Student: The site on GrpE from Corynebacterium durum is mostly helical, with greasy side chains lying among acidic and basic ones. How can a small binder cover the hydrophobic surface without stranding those charges away from water?

The target sequence: MSDNPEVSDNLEDRDVDTQDIDLELDADAPDVDADGDGEITSLEAELAERTEDLQRVTAEYANYRRRTERDRAGIVETAKASVITELLPILDDLDLAAQHGDLESGPLKSVSDKFHAVLNKFSVTVVGEEGDAFDHEKHEAVQDLSSGEEKVLGTVLRRGYQMGDRLIRTAMVIIADPS

The starting design, a 67-residue minibinder: QSFNRPPFRRRLRKALAILAAMIYEFKEIVEEIAEDDDDEEEKEEIEEFIEQLMMLYILLKELLASS

Tutor: It lays two helices along the site, and we can compare each variant with the running best, initially this starting design. Every structure and every gain, loss or tie here is computed, not measured.

Student: Take Phe26Leu + Leu56Tyr. Binder Phe26 rests against the target's Ala79 and Lys80, and Leu56 against its Phe115. Gain, loss or neutral?

Tutor: A large predicted loss, with no reliable placement of the binder. Tyrosine may crowd the hydrophobic patch, or the smaller leucine may leave a gap, but the two cannot be separated.

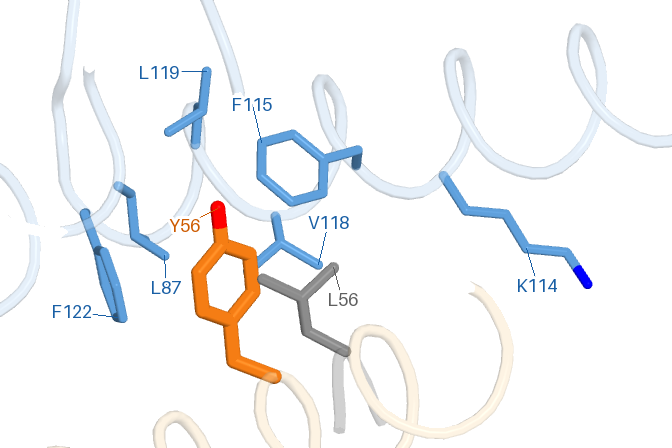
Leu56Tyr near target Leu87, Phe115, Val118 and Phe122, with the old side chain gray, the new one orange and target residues blue. The close-ups each come from a single predicted structure, whose polar contacts are dashed; the text goes by what most predictions agree on, which may be fewer bonds.

Student: In Asp39Pro + Leu56Glu, Leu56 changes again, as does binder Asp39, which forms a salt bridge with target Arg72 but sits near the like-charged Glu69. Is this a gain-of-binding variant?

Tutor: No, predicted binding falls steeply, and the pose shifts. Pro39 only grazes the target, while Glu56 lies against its Phe115 and Val118. Burying a carboxylate there is probably costly, though proline could also disturb the binder's second helix.

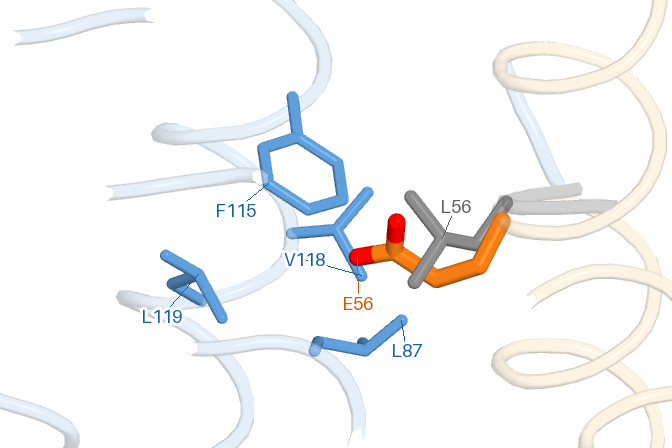
Leu56Glu near target Leu87, Phe115 and Val118, with the old binder laid onto the new pose.

Student: Binder Gln1 brushes target His100 and Asp102, and Leu59 meets target Lys114. Does Gln1Tyr + Leu59Ser compromise recognition?

Tutor: No, predicted recognition is about the same. Tyr1 hydrogen-bonds to target Asp93, touches Leu96 and makes a backbone hydrogen bond with Asp102, while Ser59 nearly loses contact. A gain and a loss may cancel, or neither may matter much.

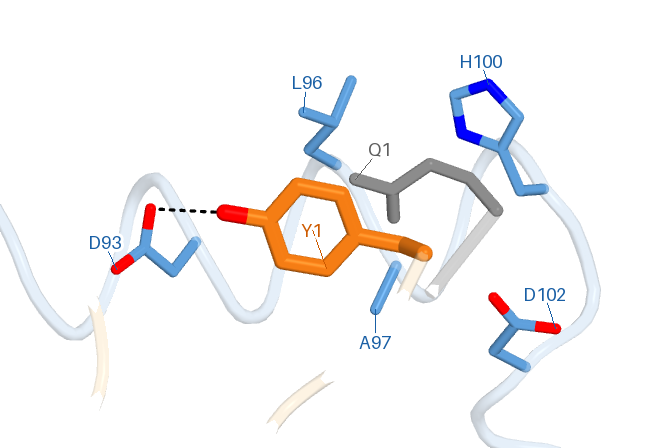
Gln1Tyr beside target Asp93, Leu96, His100 and Asp102.

Student: Binder Ile46 touches target Val76. Can Gln1Tyr + Ile46Tyr out-bind the running best?

Tutor: No, it ties in the predictions. In a shifted pose, Tyr46 meets target Arg72 and Val76 and hydrogen-bonds to the Arg72 backbone, but binder Ile29 loses both residues. Tyr1 now only skims target Asp102, suggesting that the binder's tip is an unreliable anchor.

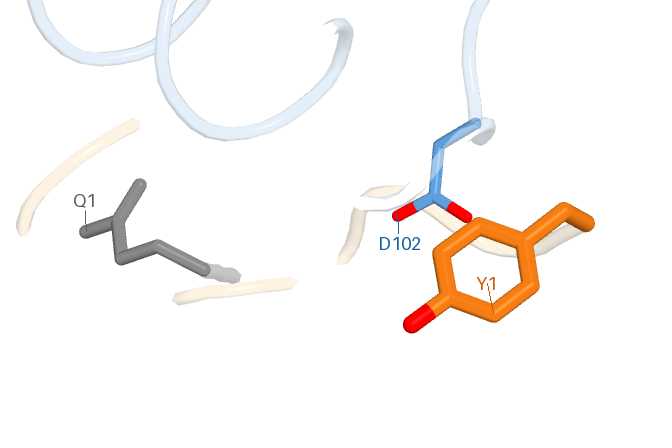
Gln1Tyr near target Asp102, with the old binder laid onto the new pose.

Student: Binder Leu12 sits against target Ile90, and Leu60 lightly touches target Val111. In your view, is Leu12Asp + Leu60Val a gain or a loss?

Tutor: Seemingly a heavy loss, with no dependable pose predicted. A charge facing isoleucine is a plausible cause, although valine also shortens the side chain and favors helices less than leucine does.

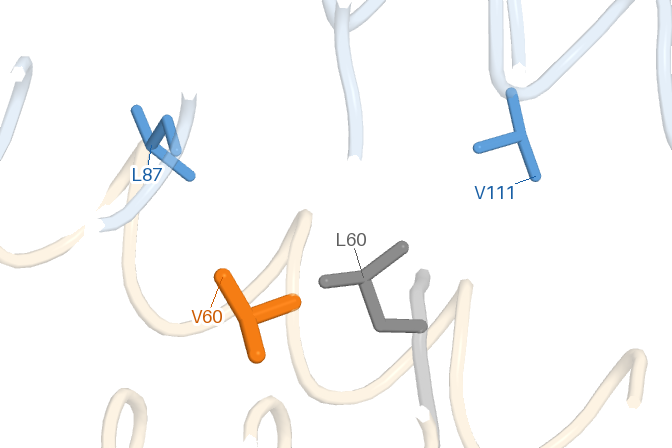
Leu60Val near target Leu87 and Val111.

Student: Gln1Ser + Glu42Leu alters the tip again and replaces binder Glu42, a salt-bridge partner of target Arg72. How would you label it?

Tutor: Neutral, as computed. Ser1 makes no lasting contact, and Leu42 lies against target Arg72, Ala73 and Val76. Hydrophobic contact may compensate for the lost ion pair.

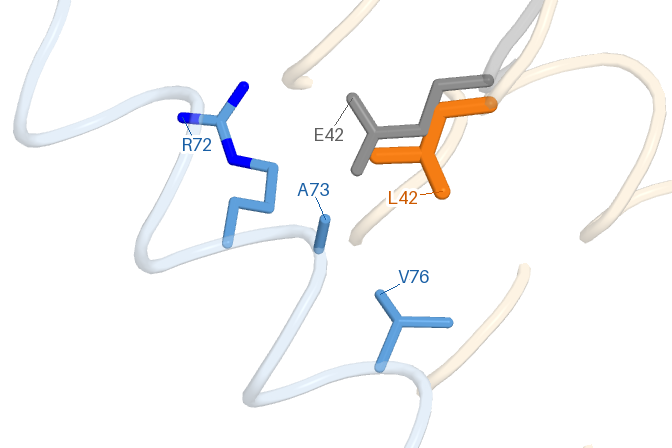
Glu42Leu beside target Arg72, Ala73 and Val76.

Student: Binder Met55 touches target Lys114. Should Glu42Leu + Met55Leu count as gaining binding?

Tutor: No, predicted binding is level. Leu55 keeps the lysine contact, and Leu42 finds the same neighbors as before. This second tie suggests that the salt bridge from position 42 is replaceable.

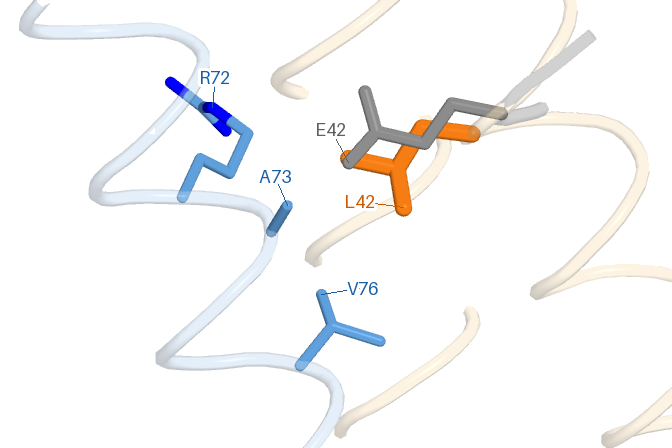
Glu42Leu with target Arg72, Ala73 and Val76.

Student: Binder Ile33 contacts target Arg72, and Leu56 still faces target Phe115. Does recognition suffer with Ile33Val + Leu56Met?

Tutor: No, it is predicted to hold steady. The pose shifts, Val33 makes only faint contact, and Met56 reaches target Val83, Leu87, Phe115, Val118 and Phe122. Flexible, nonpolar methionine seems to suit this patch, though its wider reach brings no net gain.

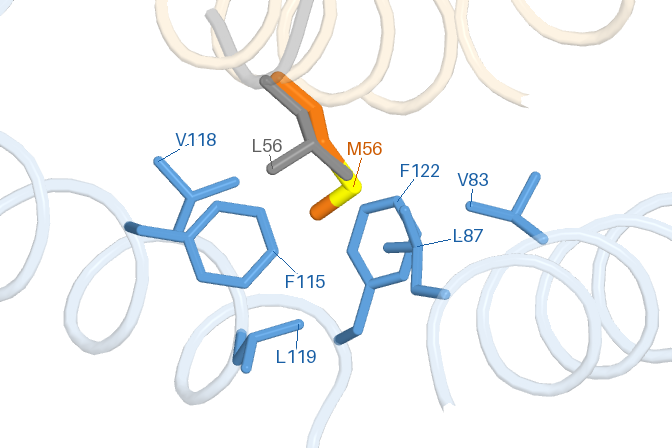
Leu56Met among target Val83, Leu87, Phe115, Val118 and Phe122, with the old binder laid onto the new pose.

Student: Binder Arg11 touches target Pro89 and forms a salt bridge with Asp93, while Ile18 lies against target Glu86. Can Arg11His + Ile18Lys beat the running best?

Tutor: Yes, it is predicted to, and it becomes the running best. His11 keeps Pro89 but gives up the salt bridge. Lys18 hydrogen-bonds to target Ser82 and lies along Glu86, which binder Lys14 now touches too. Lysine plausibly suits this polar, acidic spot better than isoleucine, but neither mutation is tested alone.

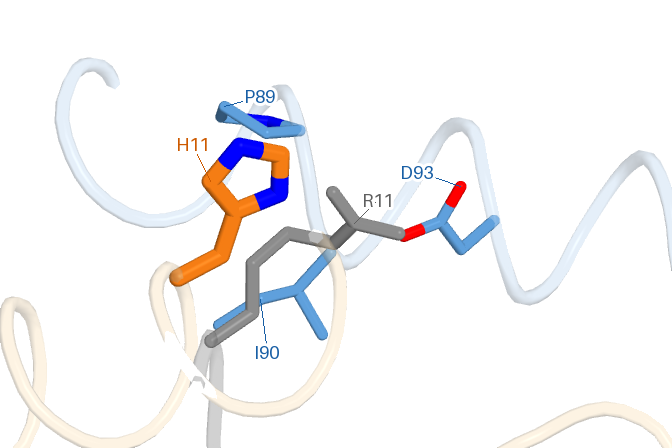
Arg11His beside target Pro89, Ile90 and Asp93.

Student: In this new background, binder Leu59 contacts target Val111, Lys114 and Phe115, while Ser66 has no steady partner. What is your view of Leu59Tyr + Ser66Leu?

Tutor: Seemingly a gain in the predictions, so both mutations join the running best. Tyr59 spans target Lys114, Phe115 and Val118, and Leu66 reaches Pro107 and Leu108. Binder His11 also acquires a hydrogen bond to target Asp93. Broader coverage of hydrophobic surface is a likely reason, and either mutation or both could be responsible.

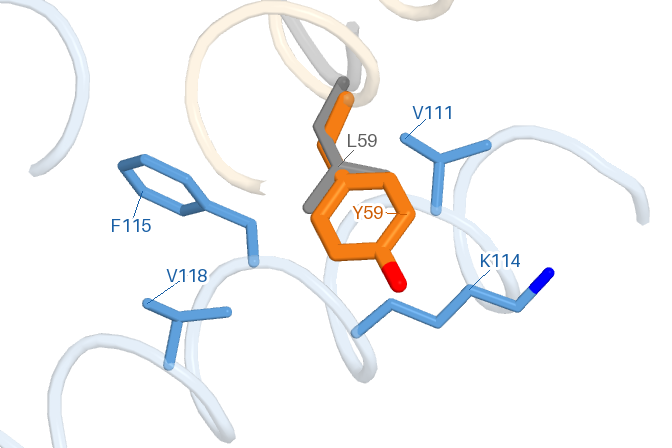
Leu59Tyr beside target Val111, Lys114, Phe115 and Val118.

Student: Binder Asp37 has no stable contact, and Asp39 now pairs with target Arg65, still close to Glu69. Is Asp37Gly + Asp39Ala a gain, a loss or neutral?

Tutor: Neutral, by prediction. Neither new residue holds on to the target. Removing Asp39 takes away both an attraction and a repulsion, which may roughly balance.

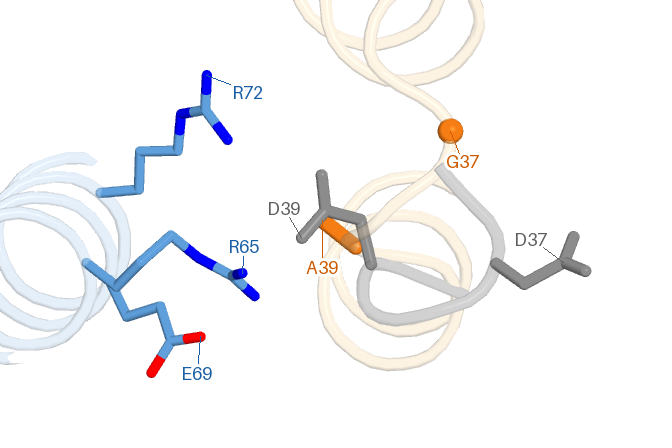
Asp37Gly + Asp39Ala near target Arg65, Glu69 and Arg72.

Student: Binder Ser2 skims target His100 and Asp102, and Gln52 touches target Phe122. Is Ser2Thr + Gln52Ile a gain-of-binding variant?

Tutor: No, computed binding hardly changes. Thr2 has no steady partner, while Ile52 keeps target Phe122 and adds Lys121. Position 52 may be too near the rim for extra hydrophobicity to pay.

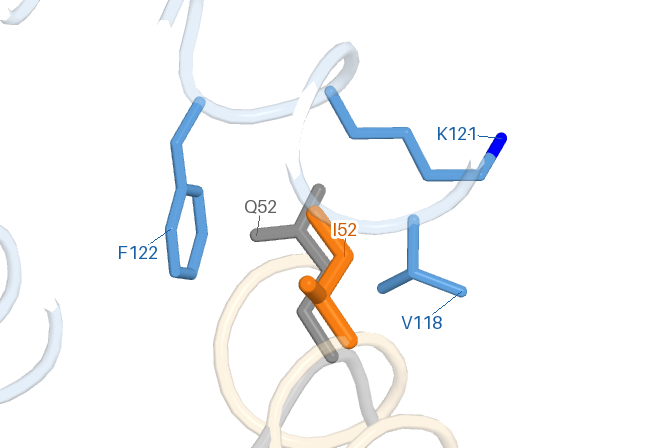
Gln52Ile beside target Val118, Lys121 and Phe122.

Student: Binder Phe49 nestles among target Val76, Ala79, Lys80 and Phe122, and Leu60 now meets target Ile90 and Phe115. Does Phe49Gln + Leu60Lys compromise recognition?

Tutor: Yes, severely in the predictions, which yield no trustworthy pose. Both mutations put polar groups into largely nonpolar surroundings, where little would repay the loss of their water. Either could be the cause.

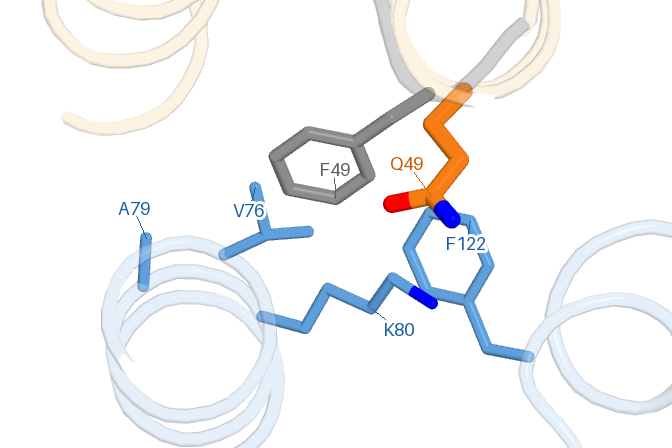
Phe49Gln among target Val76, Ala79, Lys80 and Phe122.

Student: Ile46Val + Phe49Tyr changes that same phenylalanine, plus binder Ile46, now only just touching target Val76. Can it out-bind the running best?

Tutor: No, a tie is predicted. Val46 remains marginal. Tyr49 stays against target Val76 and Lys80 and hydrogen-bonds to the lysine, but loses Ala79 and Phe122, the latter picked up by binder Leu53. Keeping the ring while finding the hydroxyl a partner may explain the tolerance.

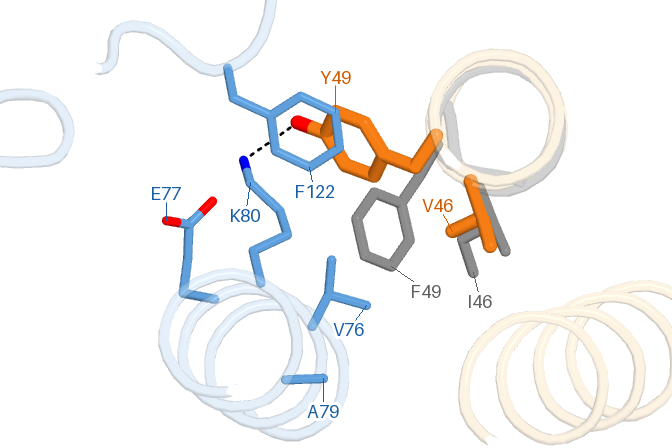
Ile46Val + Phe49Tyr near target Val76, Ala79, Lys80 and Phe122.

Student: Binder Leu56 now contacts target Phe115, Val118 and Phe122, the last shared with Phe49. Which way do you see Phe49Met + Leu56Val going?

Tutor: Seemingly toward a loss, as predicted binding is plainly weaker. Met49 keeps target Val76 and Lys80, and Val56 keeps Phe115 and Val118, but neither reaches Phe122. Although binder Leu53 moves in there, the pair probably fills the space less well.

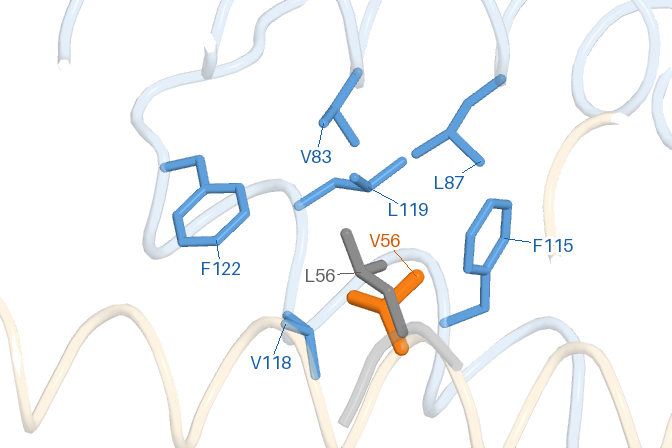
Leu56Val near target Phe115, Val118 and Phe122.

Student: Binder Asp39 and Glu42 form salt bridges with target Arg65 and Arg72 respectively, and both sit near its Glu69. What label does Asp39Trp + Glu42Ser get?

Tutor: Neutral, according to the predictions. Trp39 lies across target Arg65, Thr68 and Glu69, and Ser42 scarcely reaches Glu69. Both salt bridges go without a net penalty, perhaps because exposed ion pairs add little and the repulsion goes too.

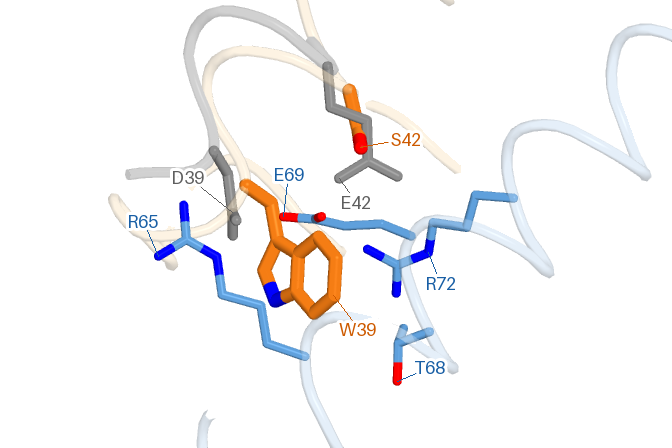
Asp39Trp + Glu42Ser near target Arg65, Thr68, Glu69 and Arg72.

Student: Binder Lys14 touches target Glu86, and Gln52 still meets target Phe122. Does Lys14Arg + Gln52Leu gain binding?

Tutor: No, modelled binding stays about the same. Arg14 forms a salt bridge with target Glu86, and Leu52 touches Val118, Lys121 and Phe122. The contacts look richer and do not explain the tie.

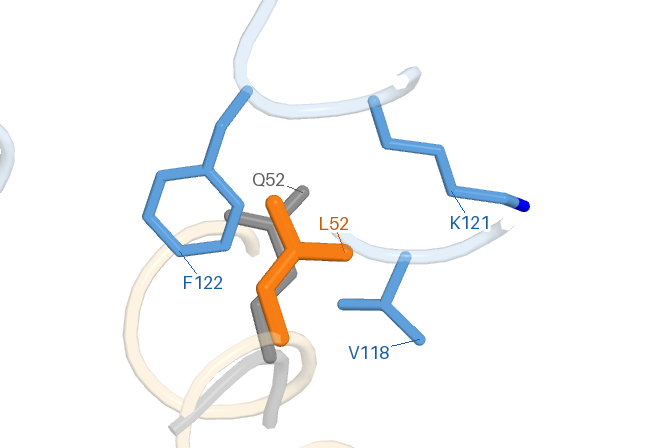
Gln52Leu beside target Val118, Lys121 and Phe122.

Student: Binder Phe8 rests against target Asp93, and Leu56 against target Phe115, Val118 and Phe122. Does Phe8Val + Leu56Thr compromise recognition?

Tutor: Yes, predicted recognition is plainly poorer. Val8 keeps Asp93, but Thr56 trades the leucine's partners for target Leu87. Short, polar threonine probably covers the patch badly, though losing the ring at position 8 may contribute.

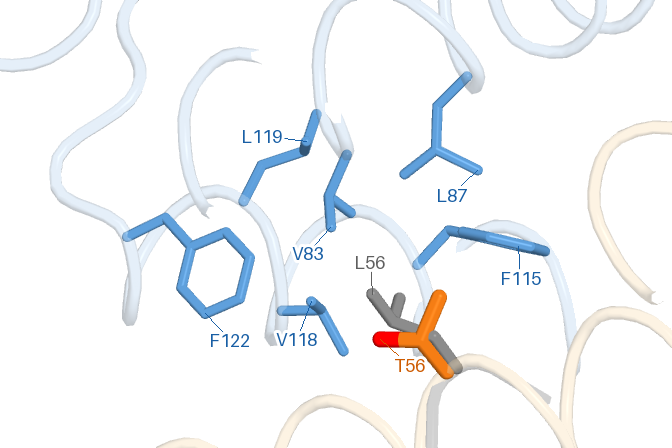
Leu56Thr near target Leu87, Phe115, Val118 and Phe122.

Student: Which design comes out best overall, and what does this target want?

Tutor: The best carries Arg11His + Ile18Lys + Leu59Tyr + Ser66Leu. It is predicted to bind better than the start, with a confidently modelled interface.

Its sequence: QSFNRPPFRRHLRKALAKLAAMIYEFKEIVEEIAEDDDDEEEKEEIEEFIEQLMMLYIYLKELLALS

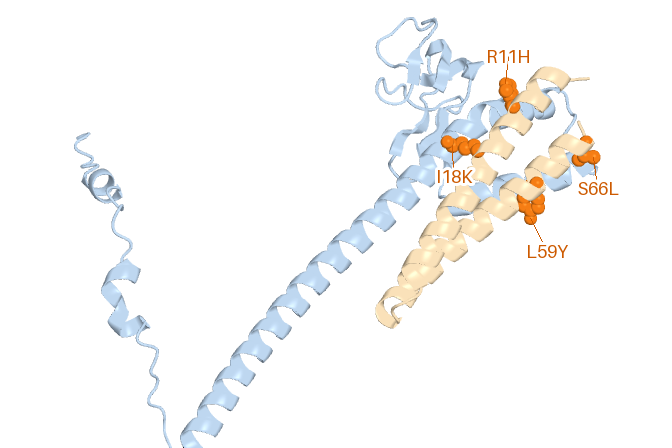
The whole final complex, with the target pale blue, the binder pale orange and the side chains that differ from the start as orange spheres.

Tutor: The predictions favor a hydrophobic center, with binder Leu12, Leu19, Met22, Phe26, Phe49, Leu56 and Leu60 covering target Ala79, Val83, Ile90, Phe115, Val118 and Phe122. Binder position 49 appears to prefer an aromatic ring, and 56 a leucine or methionine. Designs with tyrosine, glutamate, valine or threonine at 56 all fare worse, though each carries a second mutation.

Around that center, the predictions favor binder His11 with Lys18 along the target's polar stretch from Ser82 to Asp93, and Tyr59 with Leu66 over its helix from Pro107 to Val118. The binder's tip and positions 39, 42 and 52 accept varied side chains without a predicted gain. They suggest avoiding charged or much smaller residues in the hydrophobic center, and not assuming that an extra contact means tighter binding.